# Fitting a helical minibinder to the strands of a DUF4440 domain

A site built from β-strands offers a binder a mixed surface: aromatic rings to cover, backbone groups that need hydrogen bonds, and flexible charged side chains that are comfortable in water. The site on this target, a DUF4440 domain-containing protein from a Gammaproteobacteria bacterium, combined a phenylalanine and two histidines with three arginines. The problem was to cover the rings while accommodating their polar neighbours. All structures and binding effects described here were inferred by computation, and none was observed experimentally.

Target sequence: MKLSHSVFLLSLLFSPPLFAQQDDESQIIENVQQMWNAVSENDLEKYLSYIHPDYSVFGEGDVYLHEGKAKERIDYADYLGRASGVRTFMHQPKVTVRGDTAWLTYHWNDAGYIKGERFTSRGKSTRLFVKEDGKWLCIHSHFTAIP

Starting binder sequence: GMTLDEIIAKTREVRNPAELRAFIEELKAEGAPKEFINALEMKLQSYHGPDRELSAEEIRTLVELAEVFAPDE

Modelled complex:
Amino acid sequence: MKLSHSVFLLSLLFSPPLFAQQDDESQIIENVQQMWNAVSENDLEKYLSYIHPDYSVFGEGDVYLHEGKAKERIDYADYLGRASGVRTFMHQPKVTVRGDTAWLTYHWNDAGYIKGERFTSRGKSTRLFVKEDGKWLCIHSHFTAIP
Amino acid sequence: GMTLDEIIAKTREVRNPAELRAFIEELKAEGAPKEFINALEMKLQSYHGPDRELSAEEIRTLVELAEVFAPDE
């Protein structure tokens, strides 16, 4: 009993979940930044590589939930066909990890061109993630525009 | 009002969150582009401790915000 308790306590001092949580938080933020880099690069496949098959989104100004990675592909392909020079900045990111699920909240600003006309926008978002096969995939997003 | 070059030069001079807050108030008083002011306010809330020295990378980000959001449409 005492020997098994001591071994158990030693394993708790080297808890992988705490160390993995810190790496997971950094990876989730990096993934969103890479999704935005994919937008700037006009690289639809790179963007979609971070999206879970069961993705859903409450988009800016959308009345209804949009569901499915196939829908996201269509919507983003259309957007990338009209947009250029998009730069997006993340502010106040906060990640919470619970096992193989996580959520991220942040504020954002972006600027770019739609059909050659300059735009700027800003807002706040919540994104949900699941970890599958060692990779964090975005499974849900909620965007709220701020005027 | 301030020119884009003046905005960028002054943004490079920011050293800590207290100076960023003061710069934001100066930008408001000078009528600088609202989108740039909004971006700086959002970024300022990421920084804690009014006297913490901003890193070179953090200052570079502020300058990028000026380059992206301070030009008039």

The binder approached mainly through two helices. Helix 3 ran past target T120, R122, H107 and the stretch from M90 to Q92, while helix 4 covered target F89 and reached R87 and R118. Each trial made a single change to the working design, the best found up to that point.

## Helix 4 over the target's rings

In trial 1, L65I scored level with the starting design and was not kept. The binder's leucine had rested against target F89 and H91, whereas isoleucine, which branches closer to the backbone, reached only F89. Binder K43 also lost its hydrogen bond to target H91, while binder A39 gained contact with target N109. These losses and gains may have offset one another.

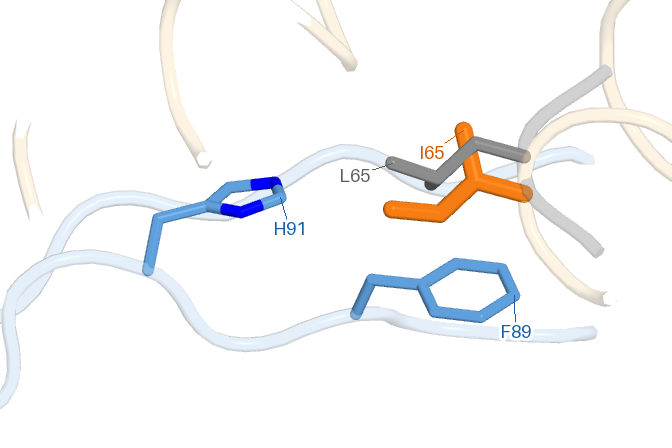
L65I beside target F89 and H91, with the old side chain in gray, the new one in orange and target residues in blue. The close-ups each come from a single predicted structure, whose polar contacts are dashed; the text counts only contacts that most of the models share.

Trial 2, L65W, was predicted to diminish binding sharply and was discarded. Tryptophan still touched both target rings, but binder K43 lost its hydrogen bonds to target H91 and the M90 backbone, and binder M42 left target R122. New contacts from binder E35 to target T120 and from binder P71 to target R118 evidently did not compensate. The large, rigid indole probably disturbed the seating of helix 3.

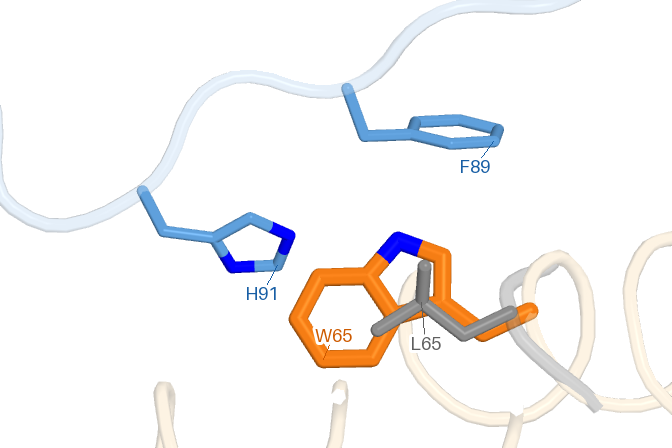
L65W with target F89 and H91.

## Helix 3 along the target's Q92 loop

Q45G, in trial 3, was predicted to boost binding and entered the working design. The binder's glutamine had leaned on target Q92, which glycine hardly grazed. Binder P71 picked up target R118, and binder K43 lost its hydrogen bond to target H91. Removing the side chain may have eased crowding at the loop, although glycine usually destabilizes a helix and the contacts did not clearly explain the gain.

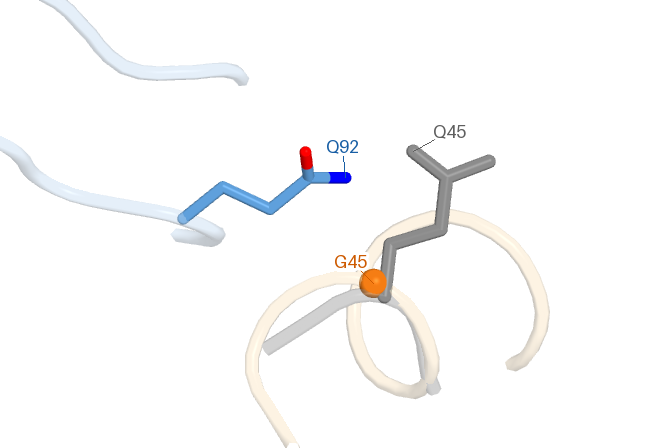
Q45G next to target Q92.

In trial 4, S46D scored above the working design and was carried forward with G45. Aspartate preserved the hydrogen bond that the binder's serine had made to the backbone of target Q92, and it added packing against target H91. A short carboxylate can accept a hydrogen bond from a backbone amide, and its charge may also have suited this arginine-rich face.

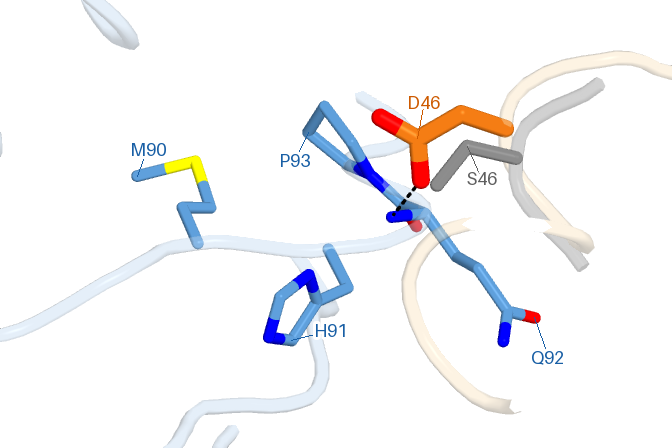
S46D with target M90, H91, Q92 and P93.

Trial 5 introduced E41Q, which left predicted binding essentially unchanged and was not retained. The binder's glutamate had only brushed target Q92, and glutamine made no lasting contact. A negative charge here appeared dispensable.

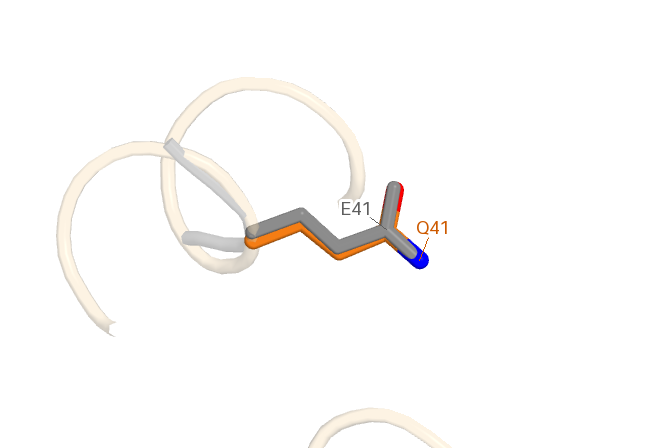
E41Q, with no target residue near enough to be drawn.

## The flanks and centre of the F89 and H91 patch

With V68Y in trial 6, the design scored about the same, so valine stayed. Tyrosine maintained the binder's packing on target R87 and F89 and its backbone hydrogen bond to target R118, and it also reached target A111. There was apparently room for a ring, but the extra contact brought no clear reward.

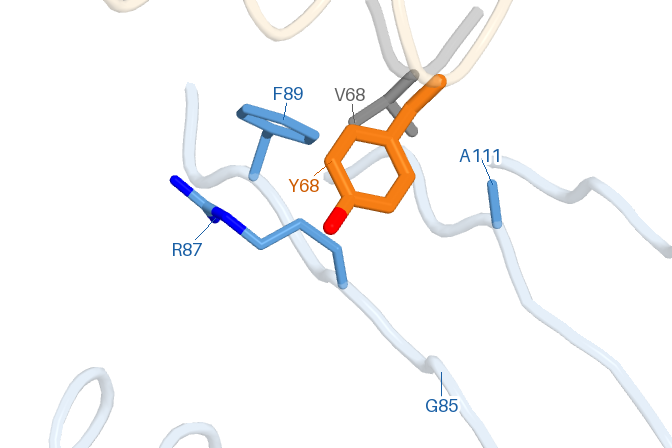
V68Y among target G85, R87, F89 and A111.

Trial 7, E41K, scored far below the working design and was dropped. Lysine made no persistent target contact in place of glutamate's glancing one with Q92, and binder D46 lost its packing on target H91. Since neutral glutamine had been tolerated, the likelier cause was the added positive charge, which the target's arginines could repel at a distance. The contacts alone did not account for so large a fall.

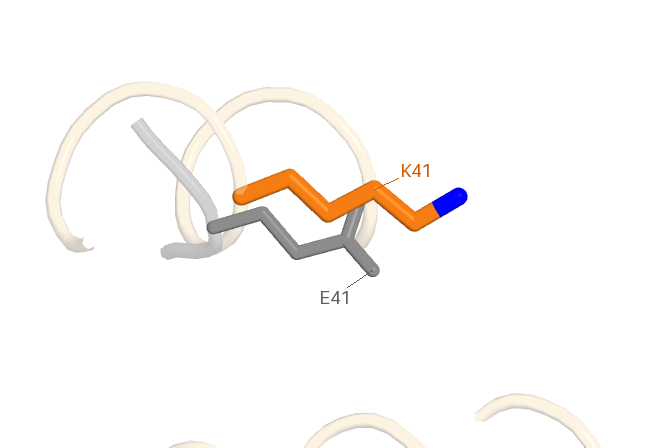
E41K, shown without target residues because none lies close enough.

Trial 8 applied L65I to the design now carrying G45 and D46, and it again scored level and was set aside. As before, isoleucine held target F89 but gave up H91, and binder A39 met target N109. This time binder P71 lost target R118.

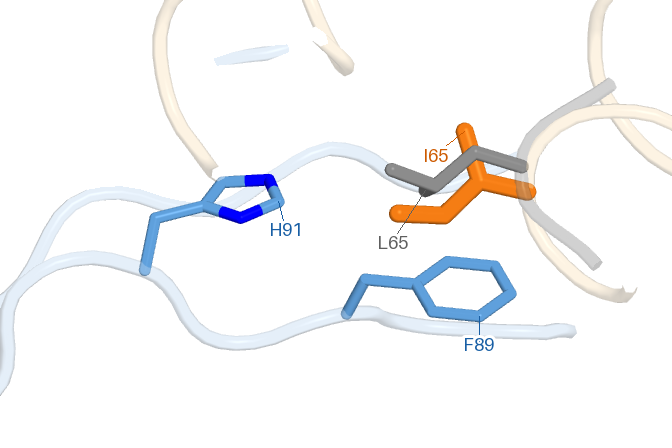
L65I in trial 8, with target F89 and H91.

E41N, in trial 9, made no appreciable difference to predicted binding, and glutamate remained. Asparagine skimmed target Q92 much as glutamate had. Two neutral replacements had now been tolerated at this binder position, supporting the inference that lysine's charge had been the difficulty.

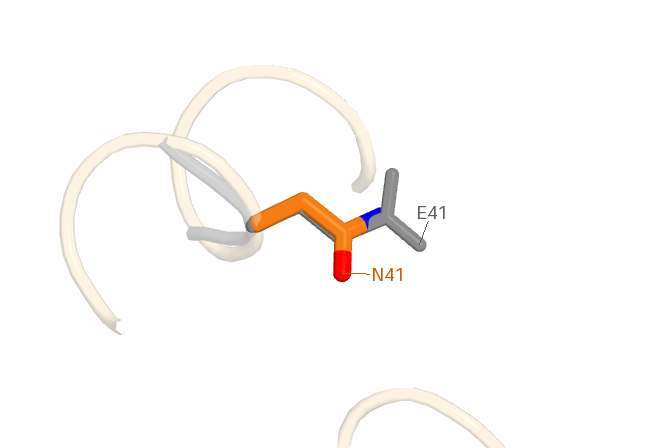
E41N, with no target residue within drawing range.

Trial 10 made the change L65G, which was predicted to diminish binding greatly and was rejected. Glycine gave up both of leucine's contacts, with target F89 and H91. Binder M42 lost a backbone hydrogen bond to target Q92, binder K43 lost its bond to the target M90 backbone, and binder P71 left target R118.

New contacts did form: binder E41 made a salt bridge with target R122, binder M42 touched target W108, and binder D46 hydrogen-bonded to target H91. The pattern suggested an interface that had shifted around a cavity, without replacing the lost hydrophobic cover.

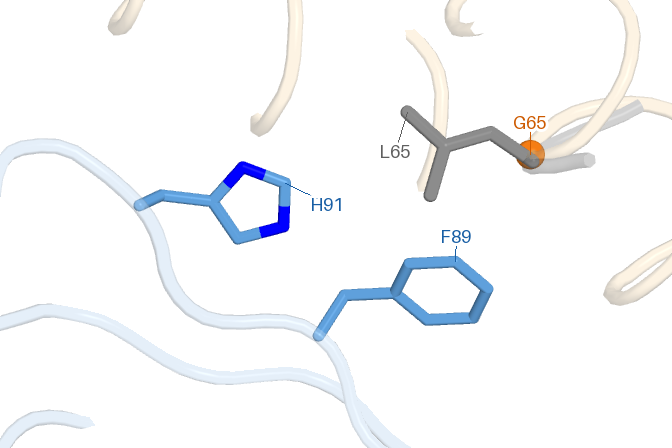
L65G opposite target F89 and H91.

In trial 11, V68M scored on a par with the working design and was not adopted. Like tyrosine, methionine kept the binder's contacts with target R87, F89 and R118 and extended to A111, while binder P71 lost target R118. Valine seemed already to supply enough packing here.

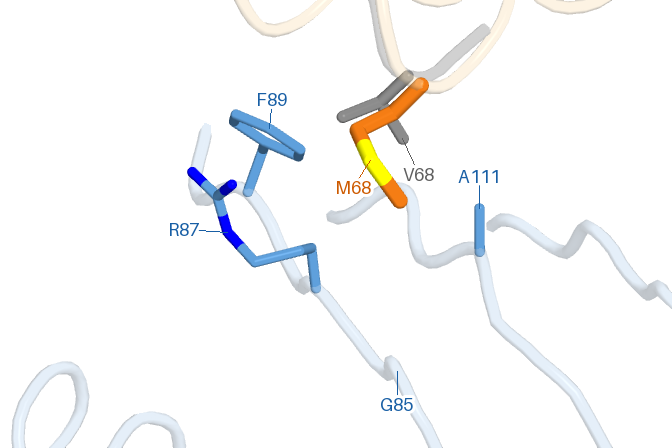
V68M with target G85, R87, F89 and A111.

Trial 12, L65M, was predicted to boost binding, and methionine joined G45 and D46 in the working design. It lay against target F89 and H91, as leucine had. Binder T61 gained target F89 and binder A39 gained target N109, while binder F69 lost target T120.

The A39 contact had also appeared with isoleucine, so it was unlikely to be the whole explanation. More plausibly, an unbranched, flexible chain covered both rings while letting its neighbours settle. Isoleucine had reached only one ring, glycine neither, and tryptophan had reached both while disrupting nearby contacts.

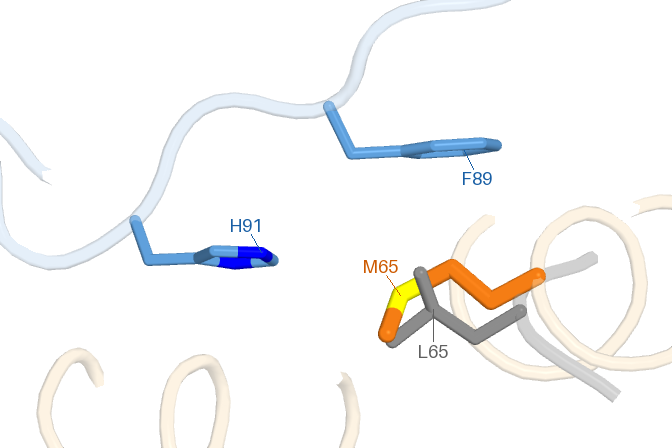
L65M against target F89 and H91.

## The polar rim at R122, T120 and R87

Predicted binding held steady with N38H in trial 13, and the change was not kept. Histidine lay against target R122 just as the binder's asparagine had, so the ring added no new partner.

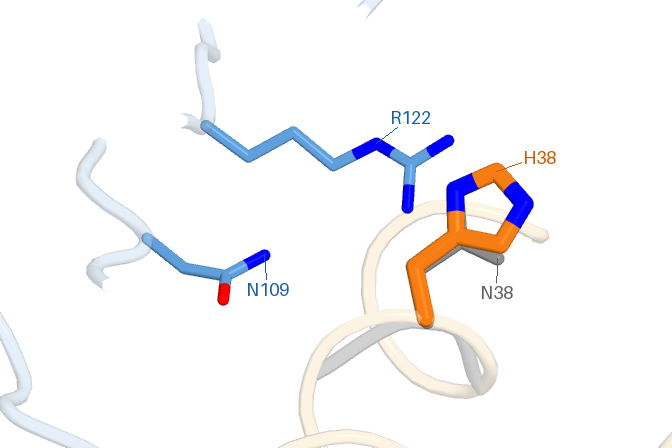
N38H near target N109 and R122.

In trial 14, E35S scored about even with the working design and was also passed over. Serine still touched target T120, suggesting that this contact needed neither the length nor the charge of the binder's glutamate. Binder P71 lost target R118 with no evident cost.

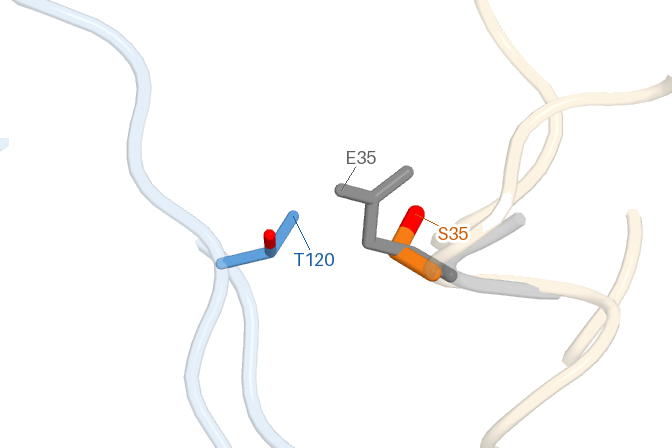
E35S beside target T120.

Trial 15, E64M, scored much the same as the working design, which kept its glutamate. Methionine preserved the binder's packing on target F89 but gave up the salt bridge with target R87. Exposed ion pairs often contribute little net stability, because both partners interact well with water when apart.

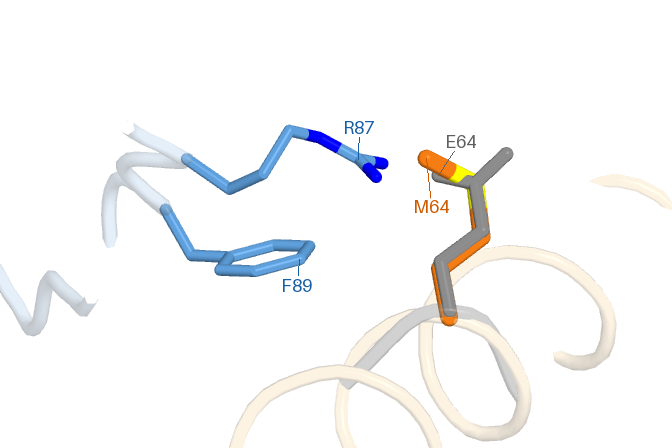
E64M with target R87 and F89.

E64F, in trial 16, was predicted to diminish binding and was not carried forward. Phenylalanine packed against target R87 and F89 without the salt bridge, while binder T61 lost target F89 and binder P71 lost target R118. Methionine had lost the same salt bridge without penalty, so the rigid ring more likely interfered with neighbouring packing around F89.

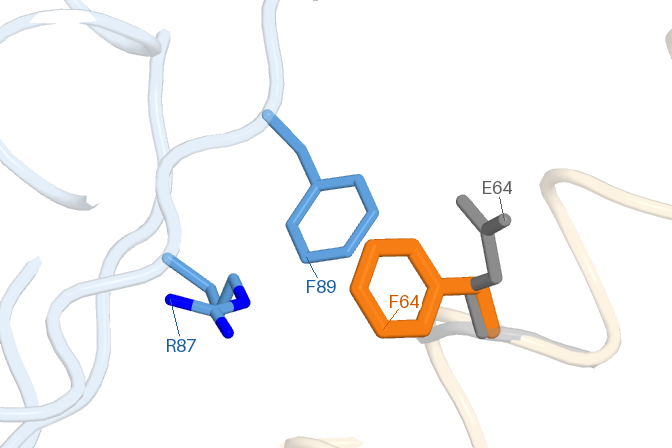
E64F next to target R87 and F89.

In trial 17, N38E left predicted binding about where it was, and asparagine stayed. The binder's glutamate retained the packing on target R122 and added a salt bridge to it. Gaining an ion pair here mattered as little as losing one to target R87 had with E64M.

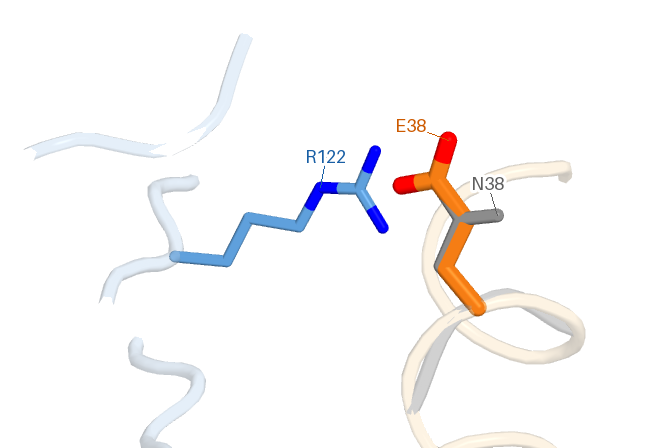
N38E with target R122.

## The interface as a whole

The best design combined Q45G, S46D and L65M. It scored far above the starting binder, and its interface was predicted with confidence.

Final binder sequence: GMTLDEIIAKTREVRNPAELRAFIEELKAEGAPKEFINALEMKLGDYHGPDRELSAEEIRTLVEMAEVFAPDE

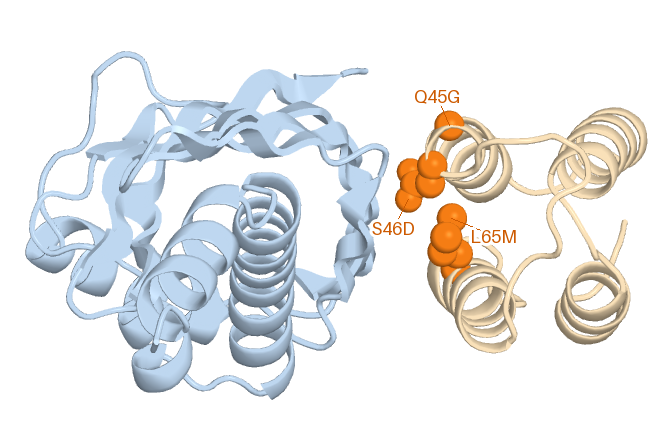
The whole final complex, with the target in pale blue, the binder in pale orange and the side chains that differ from the start as orange spheres.

The predictions favored a flexible, medium-sized hydrophobic side chain at binder position 65, with methionine covering target F89 and H91. Binder T61, E64, V68 and F69 completed the cover of F89, and valine sufficed at 68. On helix 3, they favored glycine at 45 and aspartate at 46, which touched target H91 and hydrogen-bonded to the Q92 backbone. Binder M42 and K43 also engaged this stretch, though they and F69 were never varied, so their importance was inferred from contacts alone.

At the rim, the predictions tolerated different polar side chains at binder positions 35 and 38, and an acidic or neutral polar one at 41, with little reward for an extra salt bridge. They disfavored emptying position 65 or filling it with tryptophan, placing phenylalanine at 64, and putting a positively charged lysine at 41.